The target was a bacterial ferrous iron transporter FeoA-like domain-containing protein.

Target sequence: MHNREDIIPLAELRAGQKARVIYTSVYGRGLLQHLADMGISEGSEIEVIAPGRPGPFLIEIKNTSLAIGQGIANKIMVDQKV

Starting nanobody: QVQLQESGGGLVQAGGSLRLSCAASGSTGSIIIRGWYRQAPGKQRELVAHSPRGGKTEYADSVKGRFTISRDNAKNTVYLQMNSLKPEDTAVYYCNAMVELAEDISVSYWGQGTQVTVSS

In silico complex, binder last:
Amino acid sequence: MHNREDIIPLAELRAGQKARVIYTSVYGRGLLQHLADMGISEGSEIEVIAPGRPGPFLIEIKNTSLAIGQGIANKIMVDQKV
Amino acid sequence: QVQLQESGGGLVQAGGSLRLSCAASGSTGSIIIRGWYRQAPGKQRELVAHSPRGGKTEYADSVKGRFTISRDNAKNTVYLQMNSLKPEDTAVYYCNAMVELAEDISVSYWGQGTQVTVSS
């Protein structure tokens, strides 16, 4: 069953998985604005490049590859659909 | 605006050595981390070596003692010296550079990848 249990932190995805941002619990105005400027907002589609163990969490969004901290990746909630 | 070009990949027998190079061009003064990742077919891309500007180099456990990352800042080039190669080191190796946008957020640039094949 692929229901609400598919809403998970971005940090739990594996390389190659795609997901859509549902909401963020990122705290702090500057950080939220930086994420939005890079295209990370509700409805955005993200692909995981490398899950960052060790190192930062690597993603691709639109035409941009980003490295984000594990703390940030834990605060971006996504829906992984087939 | 950073462009990366890898070289030095190829076919080598187990126990052999290769040296990979990654030249950077463009806005290279903004790069805060240079590194190497690899990806074997059907597997995740994984960190091999990380070289932060002014920080400690970090290696994957599977390559510690065998691989060494080094830098030539005058040439904007990083190297990966790969010794005692094993068949499980077979992968496409990607050069990586990170430019900081904000605390804990960087833009990541990738090369096109270079194939390393280690035959037994």

All structures and changes in binding described here were predicted by a model, and none was measured.

## Step 1: Opposite charges in CDR3

In the binder's CDR3, Ser106 was changed to Asp and Ser108 to Lys. These serines had formed backbone hydrogen bonds with Ala67 and Ser65, respectively, on a target strand. The variant ranked far worse than the starting design, which remained the reference. The model could not place it reliably, perhaps because charged groups were costly to strip of water beside the paired backbones.

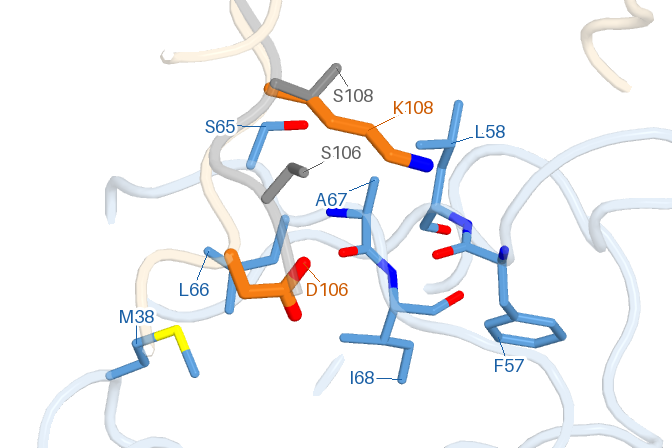
Ser106 to Asp and Ser108 to Lys, overlaid on the reference pose near target Ser65 and Ala67, with old side chains gray, new ones orange and target residues blue. Only one of the repeated predictions is pictured each time, with dashes for its possible hydrogen bonds; only those that persist from model to model count as bonds in the text.

## Step 2: Glutamate and histidine

The same strand-pairing serines were mutated again, Ser106 to Glu and Ser108 to His. This was predicted to be very harmful, and no dependable binding mode emerged. Added bulk or charge may have disturbed the pairing, though neither mutation was tested alone.

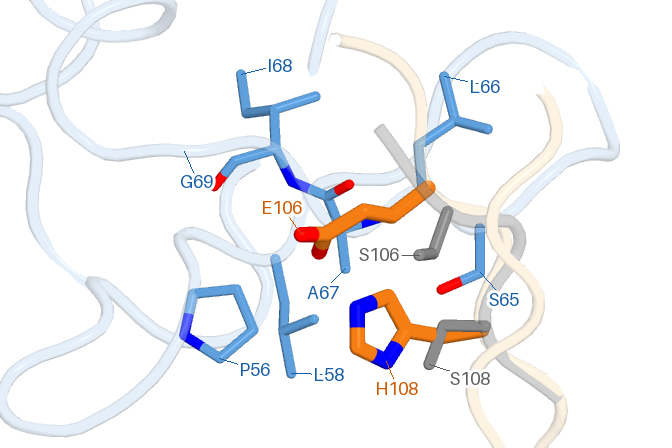
Ser106 to Glu and Ser108 to His, superimposed on the reference pose beside target Leu58, Ser65 and Ala67.

## Step 3: Two hydroxyl groups

Ala102, which lay against the target's helical His34, became Thr. Asp104, which touched target Ile72 and shared a backbone hydrogen bond with Gly69, became Ser. The modelled interface deteriorated. Both positions kept their contacts, but binder Ile105 lost its packing against target Leu31, suggesting a small shift of the loop.

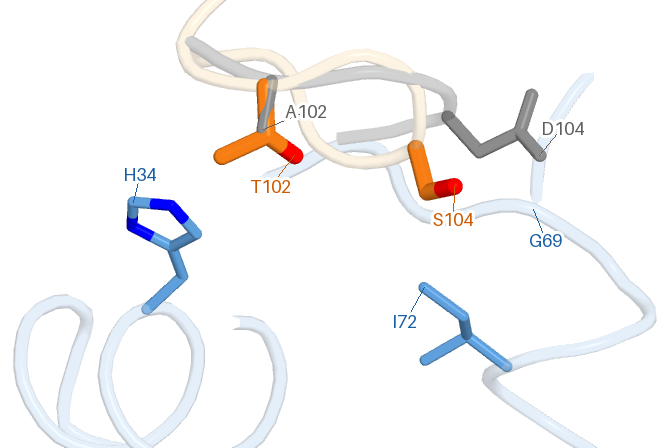
Ala102 to Thr and Asp104 to Ser, with target His34, Gly69 and Ile72.

## Step 4: A leucine and two aromatics

Ile105 was changed to Leu, Val107 to Phe and Ser108 to Tyr. Ile105 had nestled among target Leu31, Leu35, Met38, Ile68 and Ile72, while Val107 grazed Ser65 and Leu66, and Ser108 paired with Ser65. By the model, this variant was far less likely to bind. It gave no trustworthy complex, so crowding by the two rings was only a possible explanation.

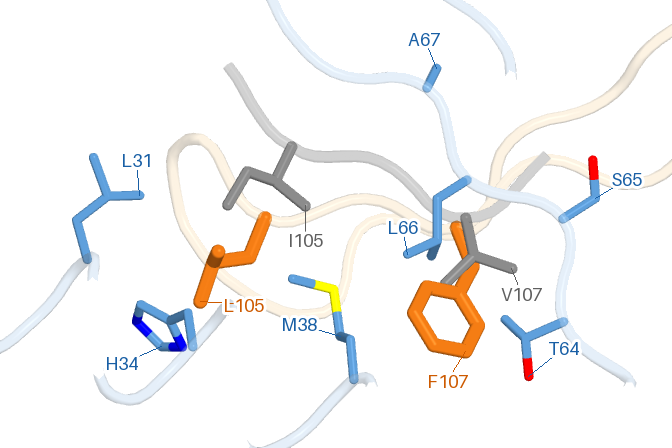
Ile105 to Leu and Val107 to Phe, overlaid on the reference pose near target Leu31, Met38 and Leu66.

## Step 5: Replacing the acidic pair

Glu103 became Lys, Asp104 became Phe and Ser106 became Met. The first had only brushed target Ile72, and the others had bonded to the backbones of target Gly69 and Ala67. The mutations were expected to reduce affinity. Both hydrogen bonds survived, and Met106 added packing against target Pro56 and Ala67, so the contacts did not explain the loss.

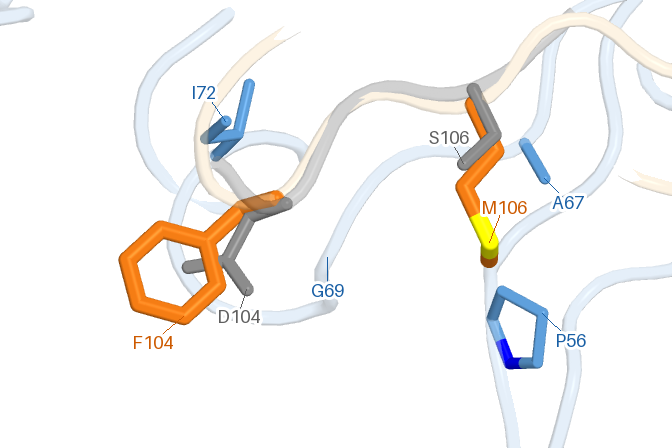
Asp104 to Phe and Ser106 to Met, with target Pro56, Ala67, Gly69 and Ile72.

## Step 6: Glycine and lysine

Asp104, in contact with target Gly69 and Ile72, was changed to Gly, and Val107, loosely adjoining target Ser65 and Leu66, to Lys. The variant ranked better and became the reference. Gly104 kept the backbone bond while giving up the packing on Ile72, and Lys107 only skimmed target Thr64, Ser65 and Leu66. Glycine may have eased the loop's turn, or the more positive charge may have helped.

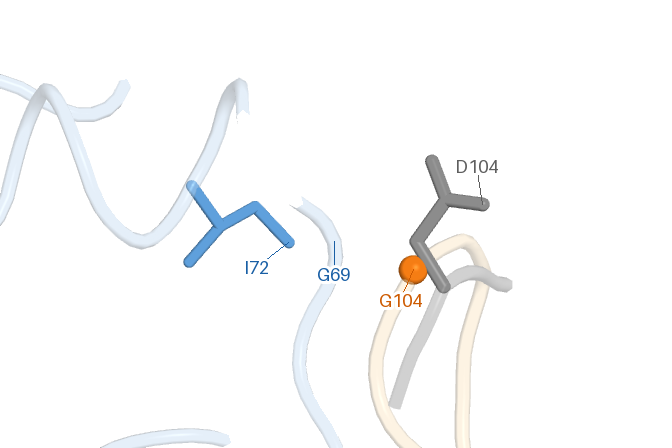
Asp104 to Gly, with target Gly69 and Ile72.

## Step 7: Proline at 104

Gly104, bonded to the backbone of target Gly69, was mutated to Pro. The modelled interface deteriorated sharply. Proline touched target Ile72, but the hydrogen bond disappeared, as did a contact between binder His50 and target Pro56. In this design, the rigid ring probably held the backbone out of position for the bond.

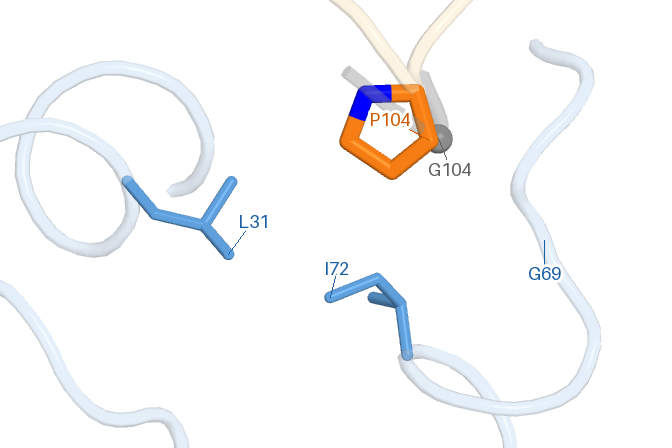
Gly104 to Pro, with target Leu31, Gly69 and Ile72.

## Step 8: Branched side chains

Three mutations came together: Ala102 to Thr, Ile105 to Leu and Ser106 to Val. On the target, the alanine had touched His34, the isoleucine Leu31, Leu35 and Ile68, and the serine Ala67. The set was predicted to be very harmful. No reliable arrangement was found; the altered branching may have crowded the loop, but the cause could not be traced to one position.

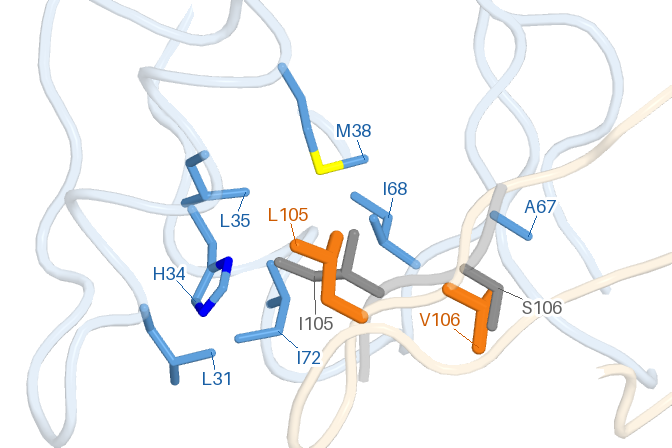
Ile105 to Leu and Ser106 to Val, with target Leu31, Leu35, Ala67 and Ile68.

## Step 9: CDR2 and position 104

In CDR2, Glu58 became Leu and Tyr59 became Val; the former had rested on target Pro54, which the latter scarcely reached. Gly104, the partner of target Gly69, became Lys. The variant ranked worse. Leu58 still met Pro54, Val59 made no lasting contact, and Lys104 kept the backbone bond while touching target Ile72. These contacts offered no clear cause, although losing glycine's flexibility may have contributed.

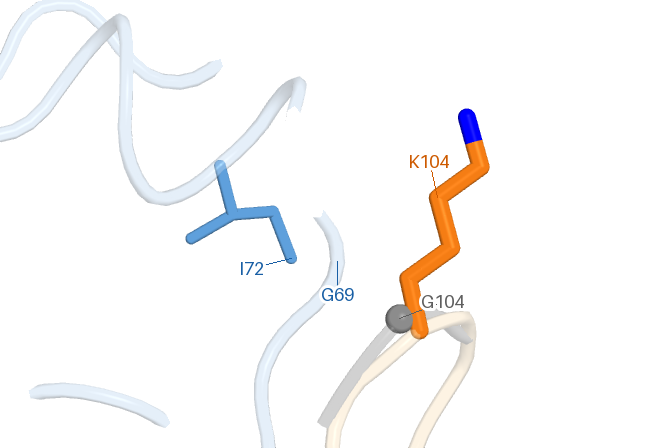
Gly104 to Lys, with target Gly69 and Ile72.

## Step 10: Arginine and two aspartates

Leu101, which leaned on target Met38, was changed to Arg, and the strand-pairing Ser106 and Ser108 both to Asp. This was expected to reduce affinity greatly. The model settled on no credible complex, plausibly because the charges faced a largely nonpolar surface and the two aspartates repelled each other.

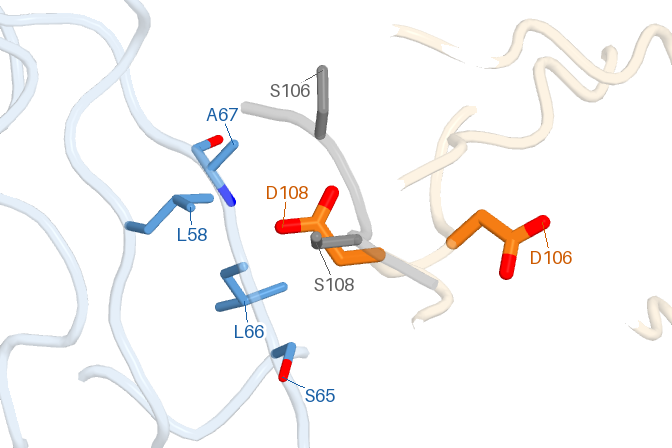
Ser106 to Asp and Ser108 to Asp, laid over the reference pose near target Leu58, Ser65 and Ala67.

## Step 11: Arginine and threonine

Ile105, seated against target Leu31, Leu35 and Ile68, became Arg, and Ser108, paired with target Ser65, became Thr. By the model, binding was far less likely, and the binder's placement was uncertain. Putting a charge into a hydrophobic patch seemed the likelier cause, though the threonine's effect was not isolated.

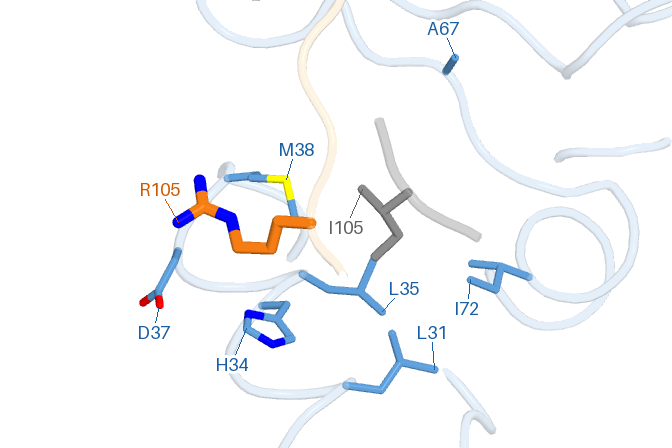
Ile105 to Arg, overlaid on the reference pose among target Leu31, His34, Leu35 and Met38.

## Step 12: Proline at 103

Glu103, in only glancing contact with target Leu31 and Ile72, was changed to Pro. The mutation was predicted to be harmless but brought no gain, and the reference stood. Pro103 merely brushed Ile72, suggesting that this side chain contributed little to recognition.

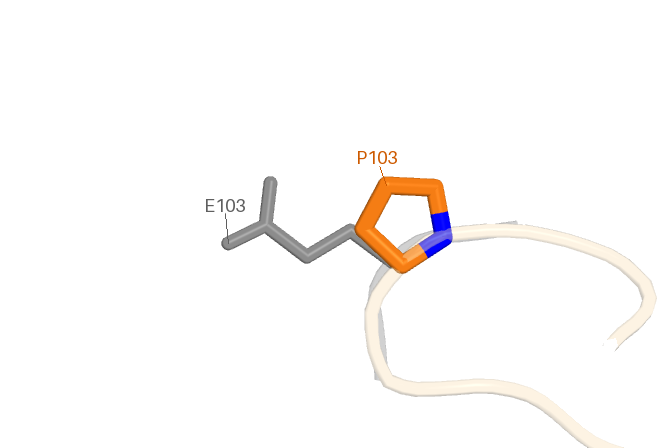
Glu103 to Pro, with no target residue near enough to be drawn.

## Step 13: Valine at 108

Ser108, which touched target Ser65 and bonded to its backbone, was mutated to Val. The modelled interface improved greatly, and this variant became the reference. Val108 preserved the hydrogen bond and extended its packing to target Leu66 and Ala67. Valine favors an extended backbone, so it probably steadied the strand pairing while burying more nonpolar surface.

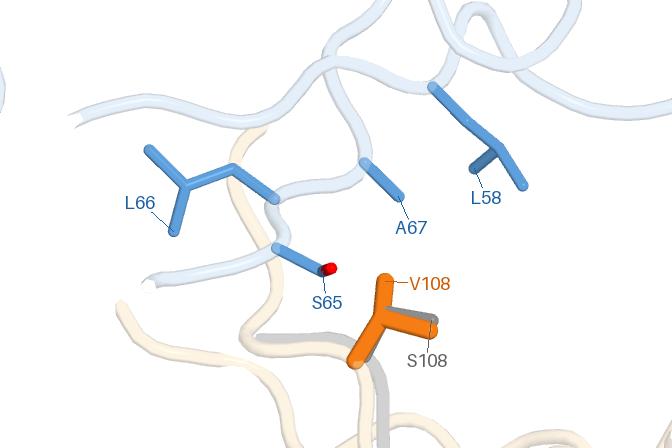
Ser108 to Val, with target Leu58, Ser65, Leu66 and Ala67.

## Step 14: Serine at 102

Ala102, lying against target His34, became Ser. The variant ranked about level with the reference and was not kept. Ser102 retained the contact, while binder Ile105 traded target Leu31 for Ile72. A small hydroxyl group was apparently tolerated here.

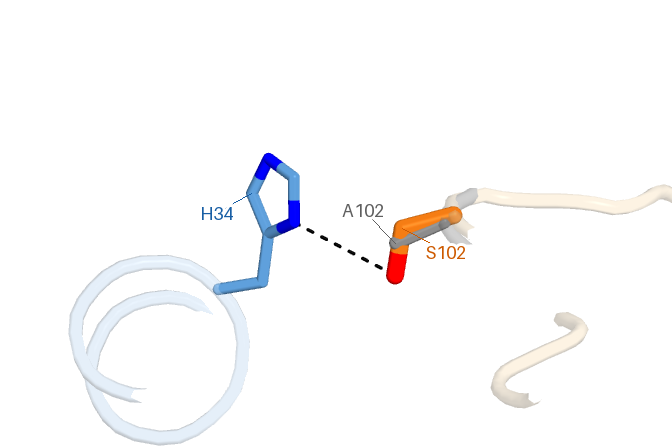
Ala102 to Ser, with target His34.

## Step 15: Two phenylalanines and a proline

Met98 and Leu101 were each changed to Phe, and Gly104 to Pro. Their target partners had been Pro56 and Ala67 for Met98, Met38 for Leu101, and Gly69 for Gly104. Predicted affinity was essentially unchanged, so the reference stayed.

Phe98 kept both contacts, but Phe101 and Ala102 lost theirs, and Ile105 exchanged target Leu31 for His34, Met38 and Leu66. Unlike in step 7, Pro104 held the bond to Gly69, presumably through its carbonyl, since proline has no amide hydrogen. Val108 or the accompanying mutations may have let the loop accommodate the ring.

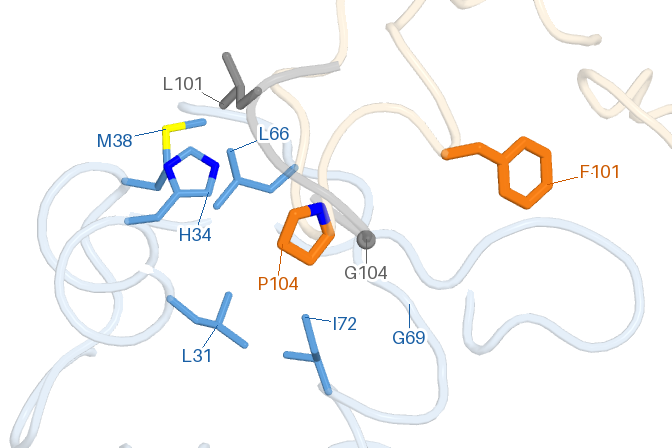
Leu101 to Phe and Gly104 to Pro, with target Leu31, Met38, Gly69 and Ile72.

## Step 16: Positions 59, 101 and 107

Tyr59 became Lys, Leu101 became Val and Lys107 became Asn. Leu101 had packed against target Met38, whereas Tyr59 only grazed target Pro54, and Lys107 the strand around Ser65. The combination was predicted to be neutral and was not carried forward. Val101 still reached Met38 and the other two stayed peripheral, which may explain the tolerance, although binder His50 lost contact with target Gly55 and Pro56.

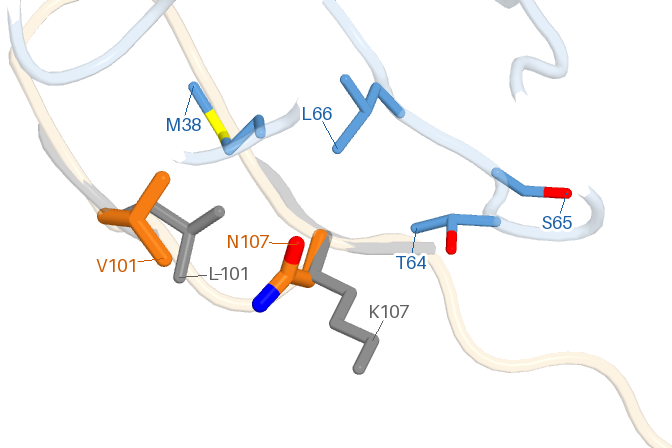
Leu101 to Val and Lys107 to Asn, with target Met38, Thr64, Ser65 and Leu66.

## Step 17: Exchanged isomers and a CDR1 charge

Ile33 in CDR1, which had no stable target contact, was changed to Glu. Leu101, on target Met38, became Ile, and Ile105, on target Leu31 and Leu35, became Leu. The mutations were expected to enhance affinity, and all three were kept.

Ile101 now touched target His34 as well as Met38, Leu105 lay against His34 and Leu35, and Glu33 remained unengaged. Binder Arg45 and His50 lost contacts with target Ile49 and Gly55, respectively. A better fit against the helix was a plausible reason, but no single mutation could be credited. Leu105 had also appeared in steps 4 and 8, so those losses probably depended on the residues around it.

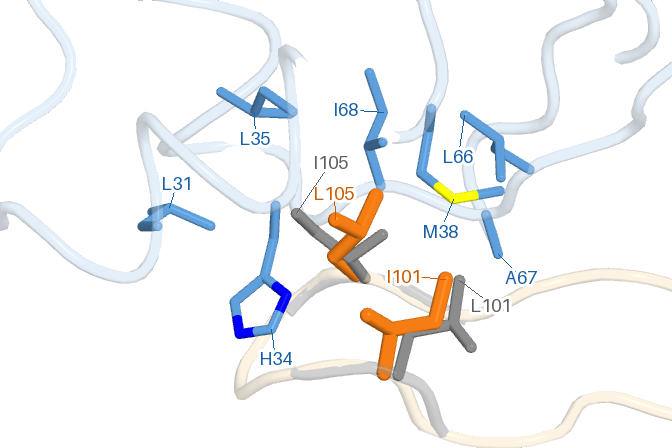
Leu101 to Ile and Ile105 to Leu, with target Leu31, His34, Leu35 and Met38.

## What the predictions favored

The design from step 17 was the best overall, ranking far better than the start with a confidently modelled interface. It carried Ile33 to Glu, Leu101 to Ile, Asp104 to Gly, Ile105 to Leu, Val107 to Lys and Ser108 to Val.

Final nanobody: QVQLQESGGGLVQAGGSLRLSCAASGSTGSIIERGWYRQAPGKQRELVAHSPRGGKTEYADSVKGRFTISRDNAKNTVYLQMNSLKPEDTAVYYCNAMVEIAEGLSKVYWGQGTQVTVSS

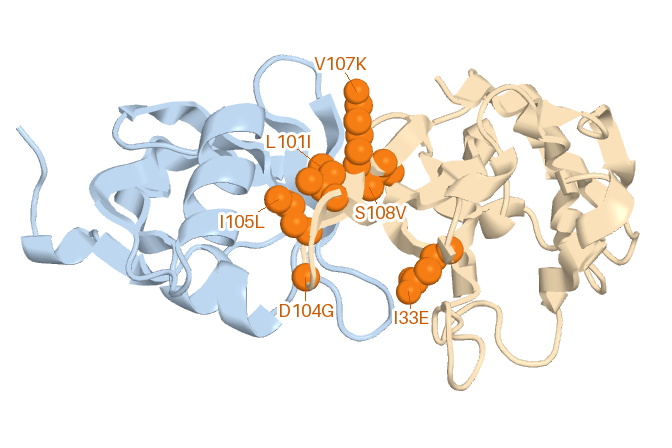
The whole final complex, with the target pale blue, the binder pale orange and the side chains that differ from the start as orange spheres.

The predictions favored a CDR3 that ran alongside the target's strand and adjoining loop, with backbone bonds from binder positions 104, 106 and 108 to target Gly69, Ala67 and Ser65. Valine at 108 gave the clearest gain. Glycine suited 104, and serine suited 106, where every replacement ranked worse, though always in combination. The target's helix was best matched by aliphatic residues at 101 and 105 and a small one at 102, while 103 and 107 tolerated change.

Around this core, binder Tyr37 and Trp110 covered target Leu58, and Trp110 also bonded to target Ser65. Binder Leu47, His50, Glu58 and Met98 held the target loop from Pro54 to Pro56. Most of these supporting positions were never varied.

The predictions argued against losing the bond to target Gly69 and, less directly because the mutations came in groups, against charge at 105 and charged or bulky side chains at 106 and 108. They favored compact nonpolar packing that left the backbone pairing intact.